# Fitting a minibinder to a bacterial HEAT repeat protein

How does a small protein cover exposed aromatic rings while accommodating the charged side chains around them? Rings favor nonpolar company, whereas charges need water or a polar partner. This mostly helical site on a bacterial HEAT repeat domain-containing protein presents both.

Target sequence: MPSTDPTLKQALLDCDPTSAADLSDVYKQFSGNKHFTHQLVTWLADKSLQRGASWLLKKHLEADTSIPLREVNRLYDVLPQLEHWETKLHVLQCLPMLSISSEQKKTVEAFLRTCLVAPNKFVRAWAYSGFYTLATQHAEYQKTVEQYLEMALRDEAPSVKARIRQILKTAKPFEKQ

Starting minibinder, 73 residues: GMITVKVNLGRFKSKKEQESFREYFLDFYESLKENYPEAKLTGSFDEKGNLVYSLSFPDIFEDRFEEFLAEFQ

All structures and binding effects here are computed, not measured.

The binder's first helix runs across target Pro158, Lys121, Phe122 and Trp85. A binder loop meets target Thr18, Ala20 and Trp55, and the second helix reaches target Arg163. Mutations always name binder residues, and each round is compared with the reference, the best design so far.

## The two helices

Round 1. What does Tyr24Gly + Ile60Thr do to affinity for the target?

Result: Predicted affinity decreases, and the starting design remains the reference. Binder Tyr24 lies against target Pro158, Ser159 and Ala162, while binder Ile60 meets target Thr18, Ala20 and Trp55. Neither replacement holds a lasting contact, and the binder sits differently. Lost nonpolar surface is a plausible cause, though this round cannot divide the blame.

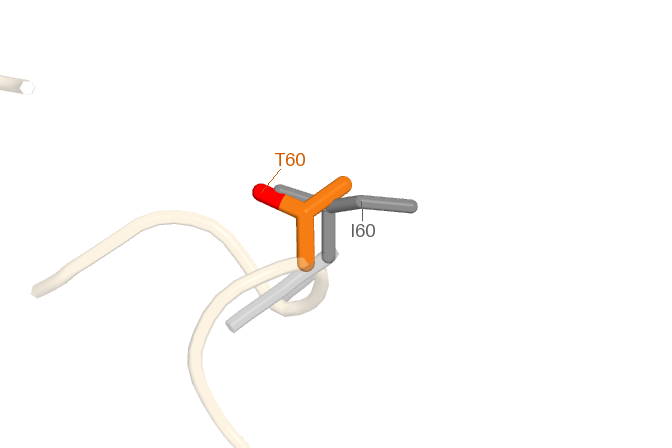
Ile60Thr with the old binder overlaid on the new pose, the old side chain gray and the new orange; target residues, blue elsewhere, are too distant to draw. Here and below, any dashes link polar atoms that lie close in one sampled model; some don't hold up in repeat predictions, and the text doesn't count them.

Round 2. Does Arg64Leu help, hurt or make no difference?

Result: It helps predicted binding and is carried forward. The arginine only grazes target Phe122 and Trp126, whereas leucine settles against both rings. A hydrocarbon side chain probably suits this aromatic patch better than a charged one. Nearby, binder Leu32 gains contact with target Phe122 as binder Phe61 loses it.

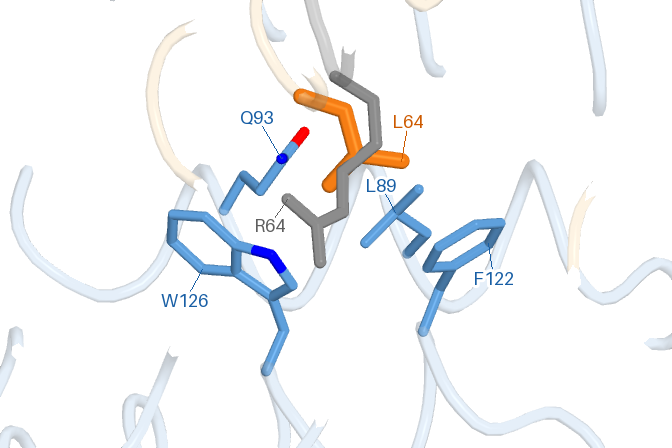
Arg64Leu with target Leu89, Gln93, Phe122 and Trp126.

Round 3. Should the Glu67Asn variant bind worse than the reference?

Result: No, it is predicted to bind better and becomes the reference. Both side chains rest on target Trp126, but asparagine gives up a salt bridge to target Arg163. The contacts alone do not explain the gain. Perhaps a neutral amide costs less to withdraw from water beside the ring.

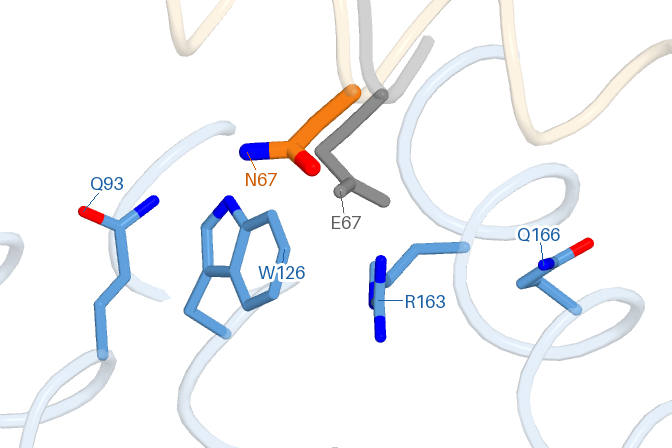
Glu67Asn with target Gln93, Trp126, Arg163 and Gln166.

Round 4. How does Ser20Trp affect affinity?

Result: No discernible effect is predicted, so serine stays. It has no stable partner, while tryptophan reaches target Arg165. Aromatic rings often lie favorably against arginine, but an added contact need not bring a net benefit.

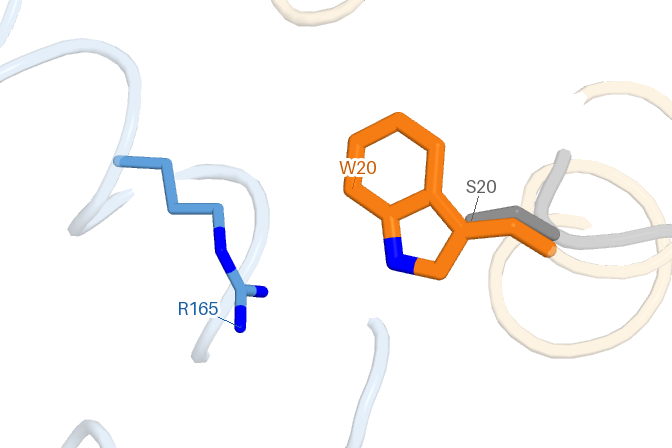
Ser20Trp with target Arg165.

## The loop and the first helix's polar face

Round 5. How would you rate Asp59Glu: helpful, harmful or neutral?

Result: Harmful to predicted binding, so it is dropped. Aspartate fits against target Ser19 and Ala20 and hydrogen-bonds to the latter's backbone. Glutamate keeps that bond and adds one to the backbone of target Ala21, but leaves Ser19. With charge unchanged, the extra length seems to spoil the fit.

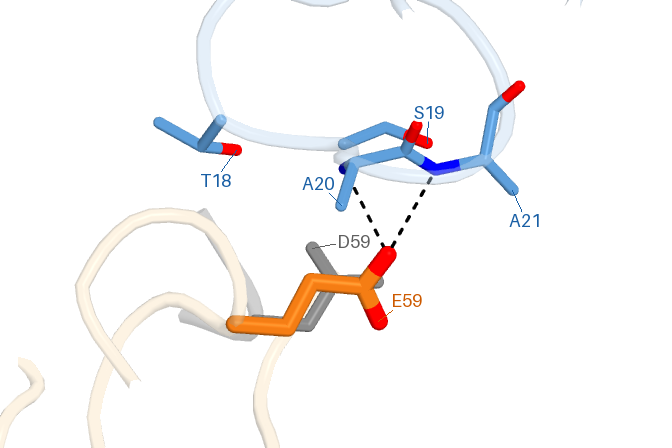
Asp59Glu with target Thr18, Ser19, Ala20 and Ala21.

Round 6. Would you expect Glu30Asp to weaken binding?

Result: No, it is predicted to bind about as well as the reference, which stands. In these models either acid only brushes target Lys121, so shortening the side chain probably has little to disturb.

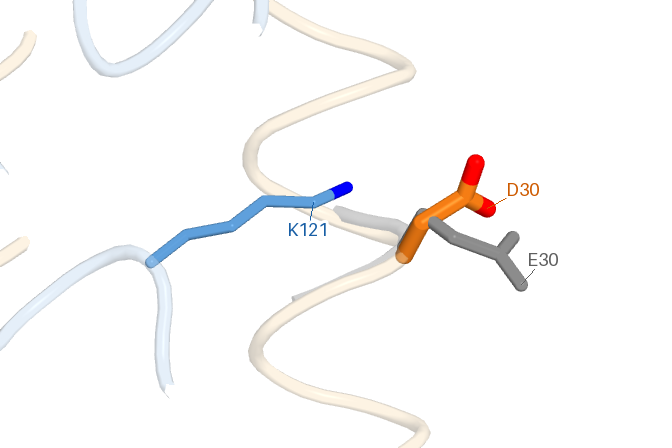
Glu30Asp with target Lys121.

Round 7. What happens to affinity with Ser31Asp + Asp59Tyr?

Result: Predicted affinity falls sharply, and the pair is discarded. In the reference, binder Ser31 touches target Lys121 and Phe122, and binder Asp59 bonds to the backbone of target Ala20. The variant cannot be placed reliably, so its contacts are unknown. A charge beside the aromatic patch or a bulky ring in the loop could be responsible.

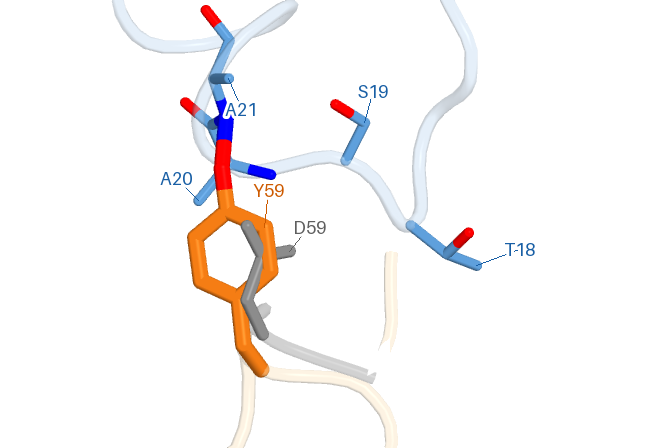
Asp59Tyr with target Thr18, Ser19, Ala20 and Ala21.

Round 8. Is Asn35Met + Pro58Gly a help, a hindrance or neither?

Result: A hindrance to predicted binding, and neither mutation is kept. Methionine touches target Trp85 and Asn120 but lacks asparagine's hydrogen bonds to them, and neighboring binder Tyr36 loses its hold on target Trp85 and Glu86. Glycine gives up proline's faint contact with target Thr18 and may loosen the backbone. Either mutation could account for the loss.

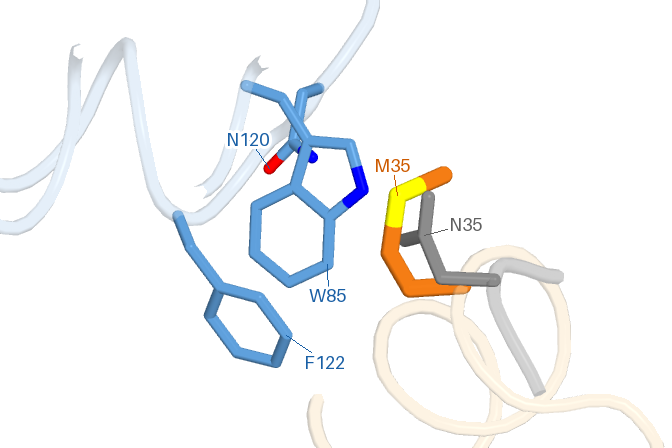
Asn35Met with target Trp85, Asn120 and Phe122.

Round 9. Should Asp59Gln bind less well than the reference?

Result: Yes, it is predicted to bind worse, so aspartate stays. Glutamine still touches target Ala20, but loses the hydrogen bond to its backbone and the contact with target Ser19. Together with round 5, this suggests that a short carboxylate suits this spot, where the target's loop turns into a helix.

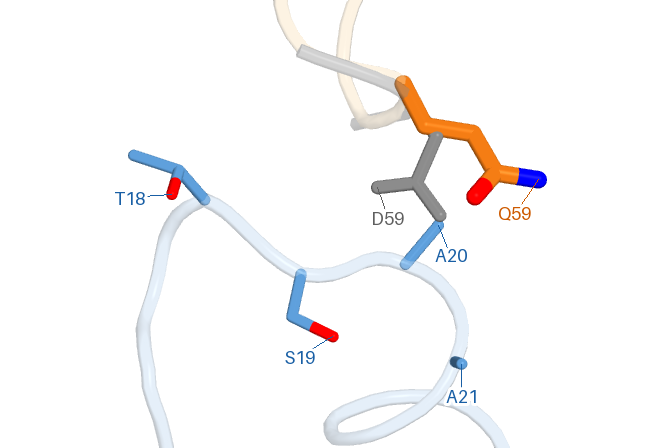
Asp59Gln with target Thr18, Ser19, Ala20 and Ala21.

## Nonpolar contacts of the loop and first helix

Round 10. What is the effect of Ile60Thr alone on affinity?

Result: Predicted affinity decreases, and isoleucine is retained. It nestles among target Thr18, Ala20, Leu23 and Trp55. Threonine touches target Thr18, Ser19 and Ala20 but misses the leucine and tryptophan. A smaller, more polar side chain is probably a poorer match for this hydrophobic corner.

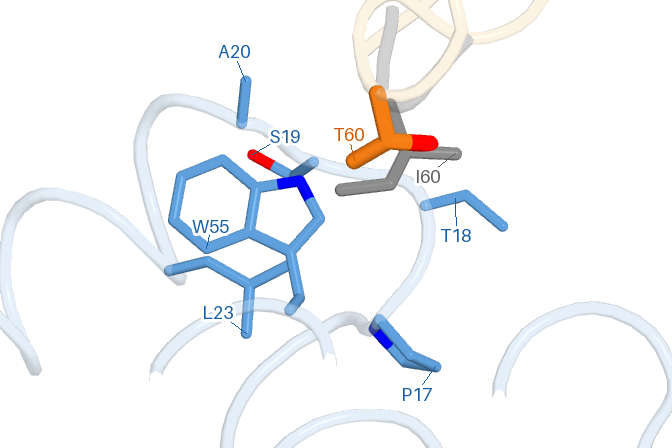
Ile60Thr with target Thr18, Ser19, Ala20, Leu23 and Trp55.

Round 11. Does Phe61Glu help, hurt or leave binding alone?

Result: It is neutral in the prediction and is not adopted. Phenylalanine lies against target Trp85 and Glu86. Glutamate instead hydrogen-bonds to target His90, while bringing its negative charge near that of target Glu86. The new bond may offset the repulsion and lost packing.

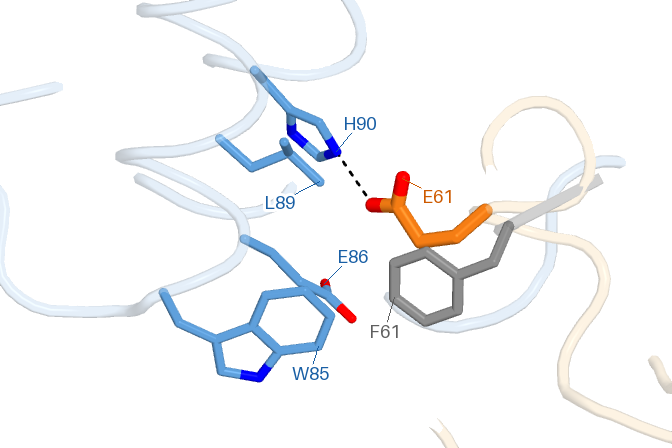
Phe61Glu with target Trp85, Glu86, Leu89 and His90.

Round 12. Is Tyr24Arg + Ile60Leu likely to bind worse than the reference?

Result: Yes, far worse by prediction, and both are dropped. Arginine preserves tyrosine's packing against target Pro158, Ala162 and Arg165, but a hydrogen bond to Arg165 gives way to a close approach of positive charges. Leucine keeps target Thr18 and Trp55 while losing Ala20 and Leu23. Repulsion and altered branching may both contribute.

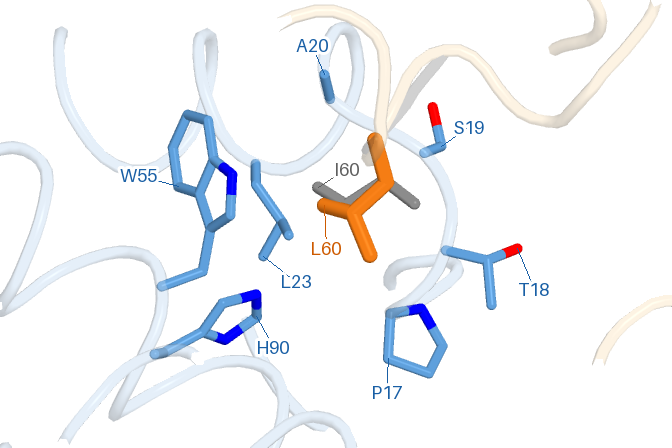
Ile60Leu with target Thr18, Ala20, Leu23 and Trp55.

## The charged rim

Round 13. How does affinity respond to Ser20Trp + Glu71Ala?

Result: Predicted affinity increases, and both mutations enter the reference. Tryptophan again leans on target Arg165. Alanine surrenders glutamate's salt bridge to target Arg163 but stays against target Ala162, and its backbone hydrogen-bonds to target Arg165 and Gln166. Since Ser20Trp alone is neutral, Glu71Ala appears to make the difference, by itself or in cooperation with tryptophan. Its small size may let the helix sit closer.

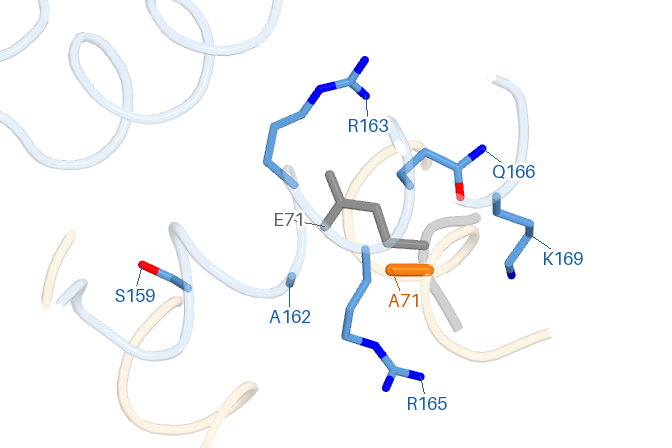
Glu71Ala with target Ala162, Arg163, Arg165 and Gln166.

Round 14. Would you call Gln73Lys helpful, harmful or neutral?

Result: Neutral for predicted binding, so glutamine stays. Either residue at the binder's terminus merely skims target Lys169. The added positive charge probably remains in water, where it matters little.

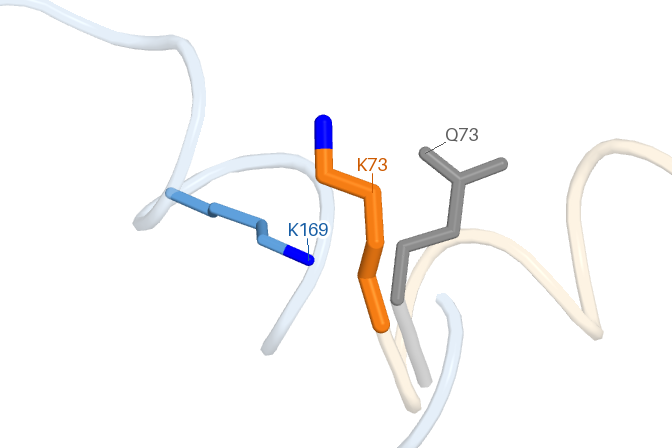
Gln73Lys with target Lys169.

Round 15. Should Glu30Leu + Asp63Gly bind more weakly than the reference?

Result: No, predicted binding is about the same, and the reference stands. Binder Glu30 now has a salt bridge to target Lys121, and binder Asp63 has one to target Lys58. The mutations erase both, along with the aspartate's unfavorable closeness to target Glu62. These bridges may be worth little in water, or the gains and losses may cancel.

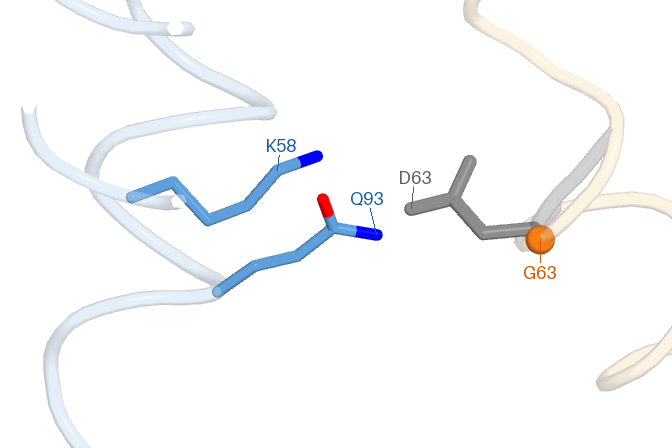
Asp63Gly with target Lys58 and Gln93.

## Around the target's aromatic rings

Round 16. What does Phe28Tyr + Ser31Thr do to affinity?

Result: Predicted affinity increases, and the pair is carried forward. Tyrosine keeps phenylalanine's contact with target Phe122 and extends to target Ser159. Threonine also stays on Phe122, though it loses serine's contact with target Lys121, which gains a hydrogen bond to the backbone of binder Asp27. Slightly larger side chains may fill this region better, but neither can be credited separately.

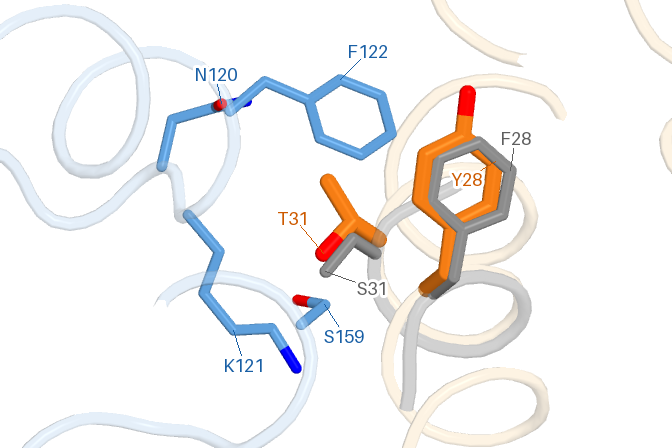
Phe28Tyr + Ser31Thr with target Asn120, Lys121, Phe122 and Ser159.

Round 17. Does Asn35Ser + Ile60Thr help, hurt or change nothing?

Result: It hurts predicted binding and is set aside. Serine still touches target Trp85 but hydrogen-bonds to target Asn120 instead. Threonine here keeps all of isoleucine's partners, including target Trp55, although it offers them less nonpolar surface. Round 10 makes Ile60Thr a plausible contributor without clearing Asn35Ser.

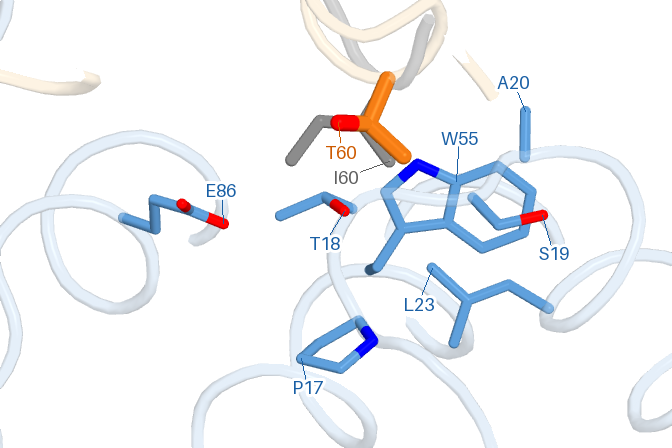
Ile60Thr with target Thr18, Ser19, Ala20 and Trp55.

## The whole interface

The best design comes from round 16 and carries Ser20Trp + Phe28Tyr + Ser31Thr + Arg64Leu + Glu67Asn + Glu71Ala. It is predicted to bind far better than the starting design, with a confidently modelled interface.

Final sequence: GMITVKVNLGRFKSKKEQEWFREYFLDYYETLKENYPEAKLTGSFDEKGNLVYSLSFPDIFEDLFENFLAAFQ

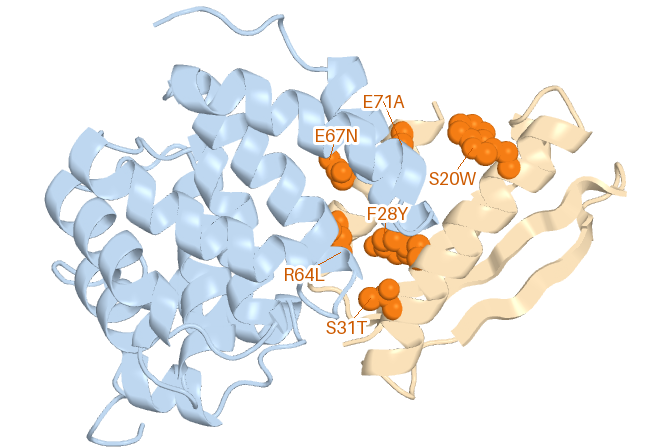
The final complex, with the target pale blue, the binder pale orange and side chains that differ from the start as orange spheres.

What, then, does this target want? The predictions favor uncharged cover for target Phe122 and Trp126: leucine at binder position 64, asparagine at 67, and tyrosine at 28 paired with threonine at 31. Beside target Ala162 and Arg165, they favor a small alanine at binder position 71, tested only alongside tryptophan at 20.

In the binder's loop, they favor a short aspartate at 59 to meet the target backbone and a hydrophobic isoleucine at 60 against target Trp55. Binder Tyr24, on target Pro158, and binder Asn35, hydrogen-bonded to target Trp85, also look worth keeping, though that evidence comes from paired mutations. Binder Asp27 links target Lys121 and Ser159 in the model, but its importance is untested.

The predictions argue against longer side chains at binder position 59 and threonine at 60, and less certainly against glycine or arginine at 24 and aspartate at 31. Binder positions 30, 61, 63 and 73 tolerate the substitutions tried. Overall, they favor close nonpolar packing and well-placed hydrogen bonds over preserving every salt bridge.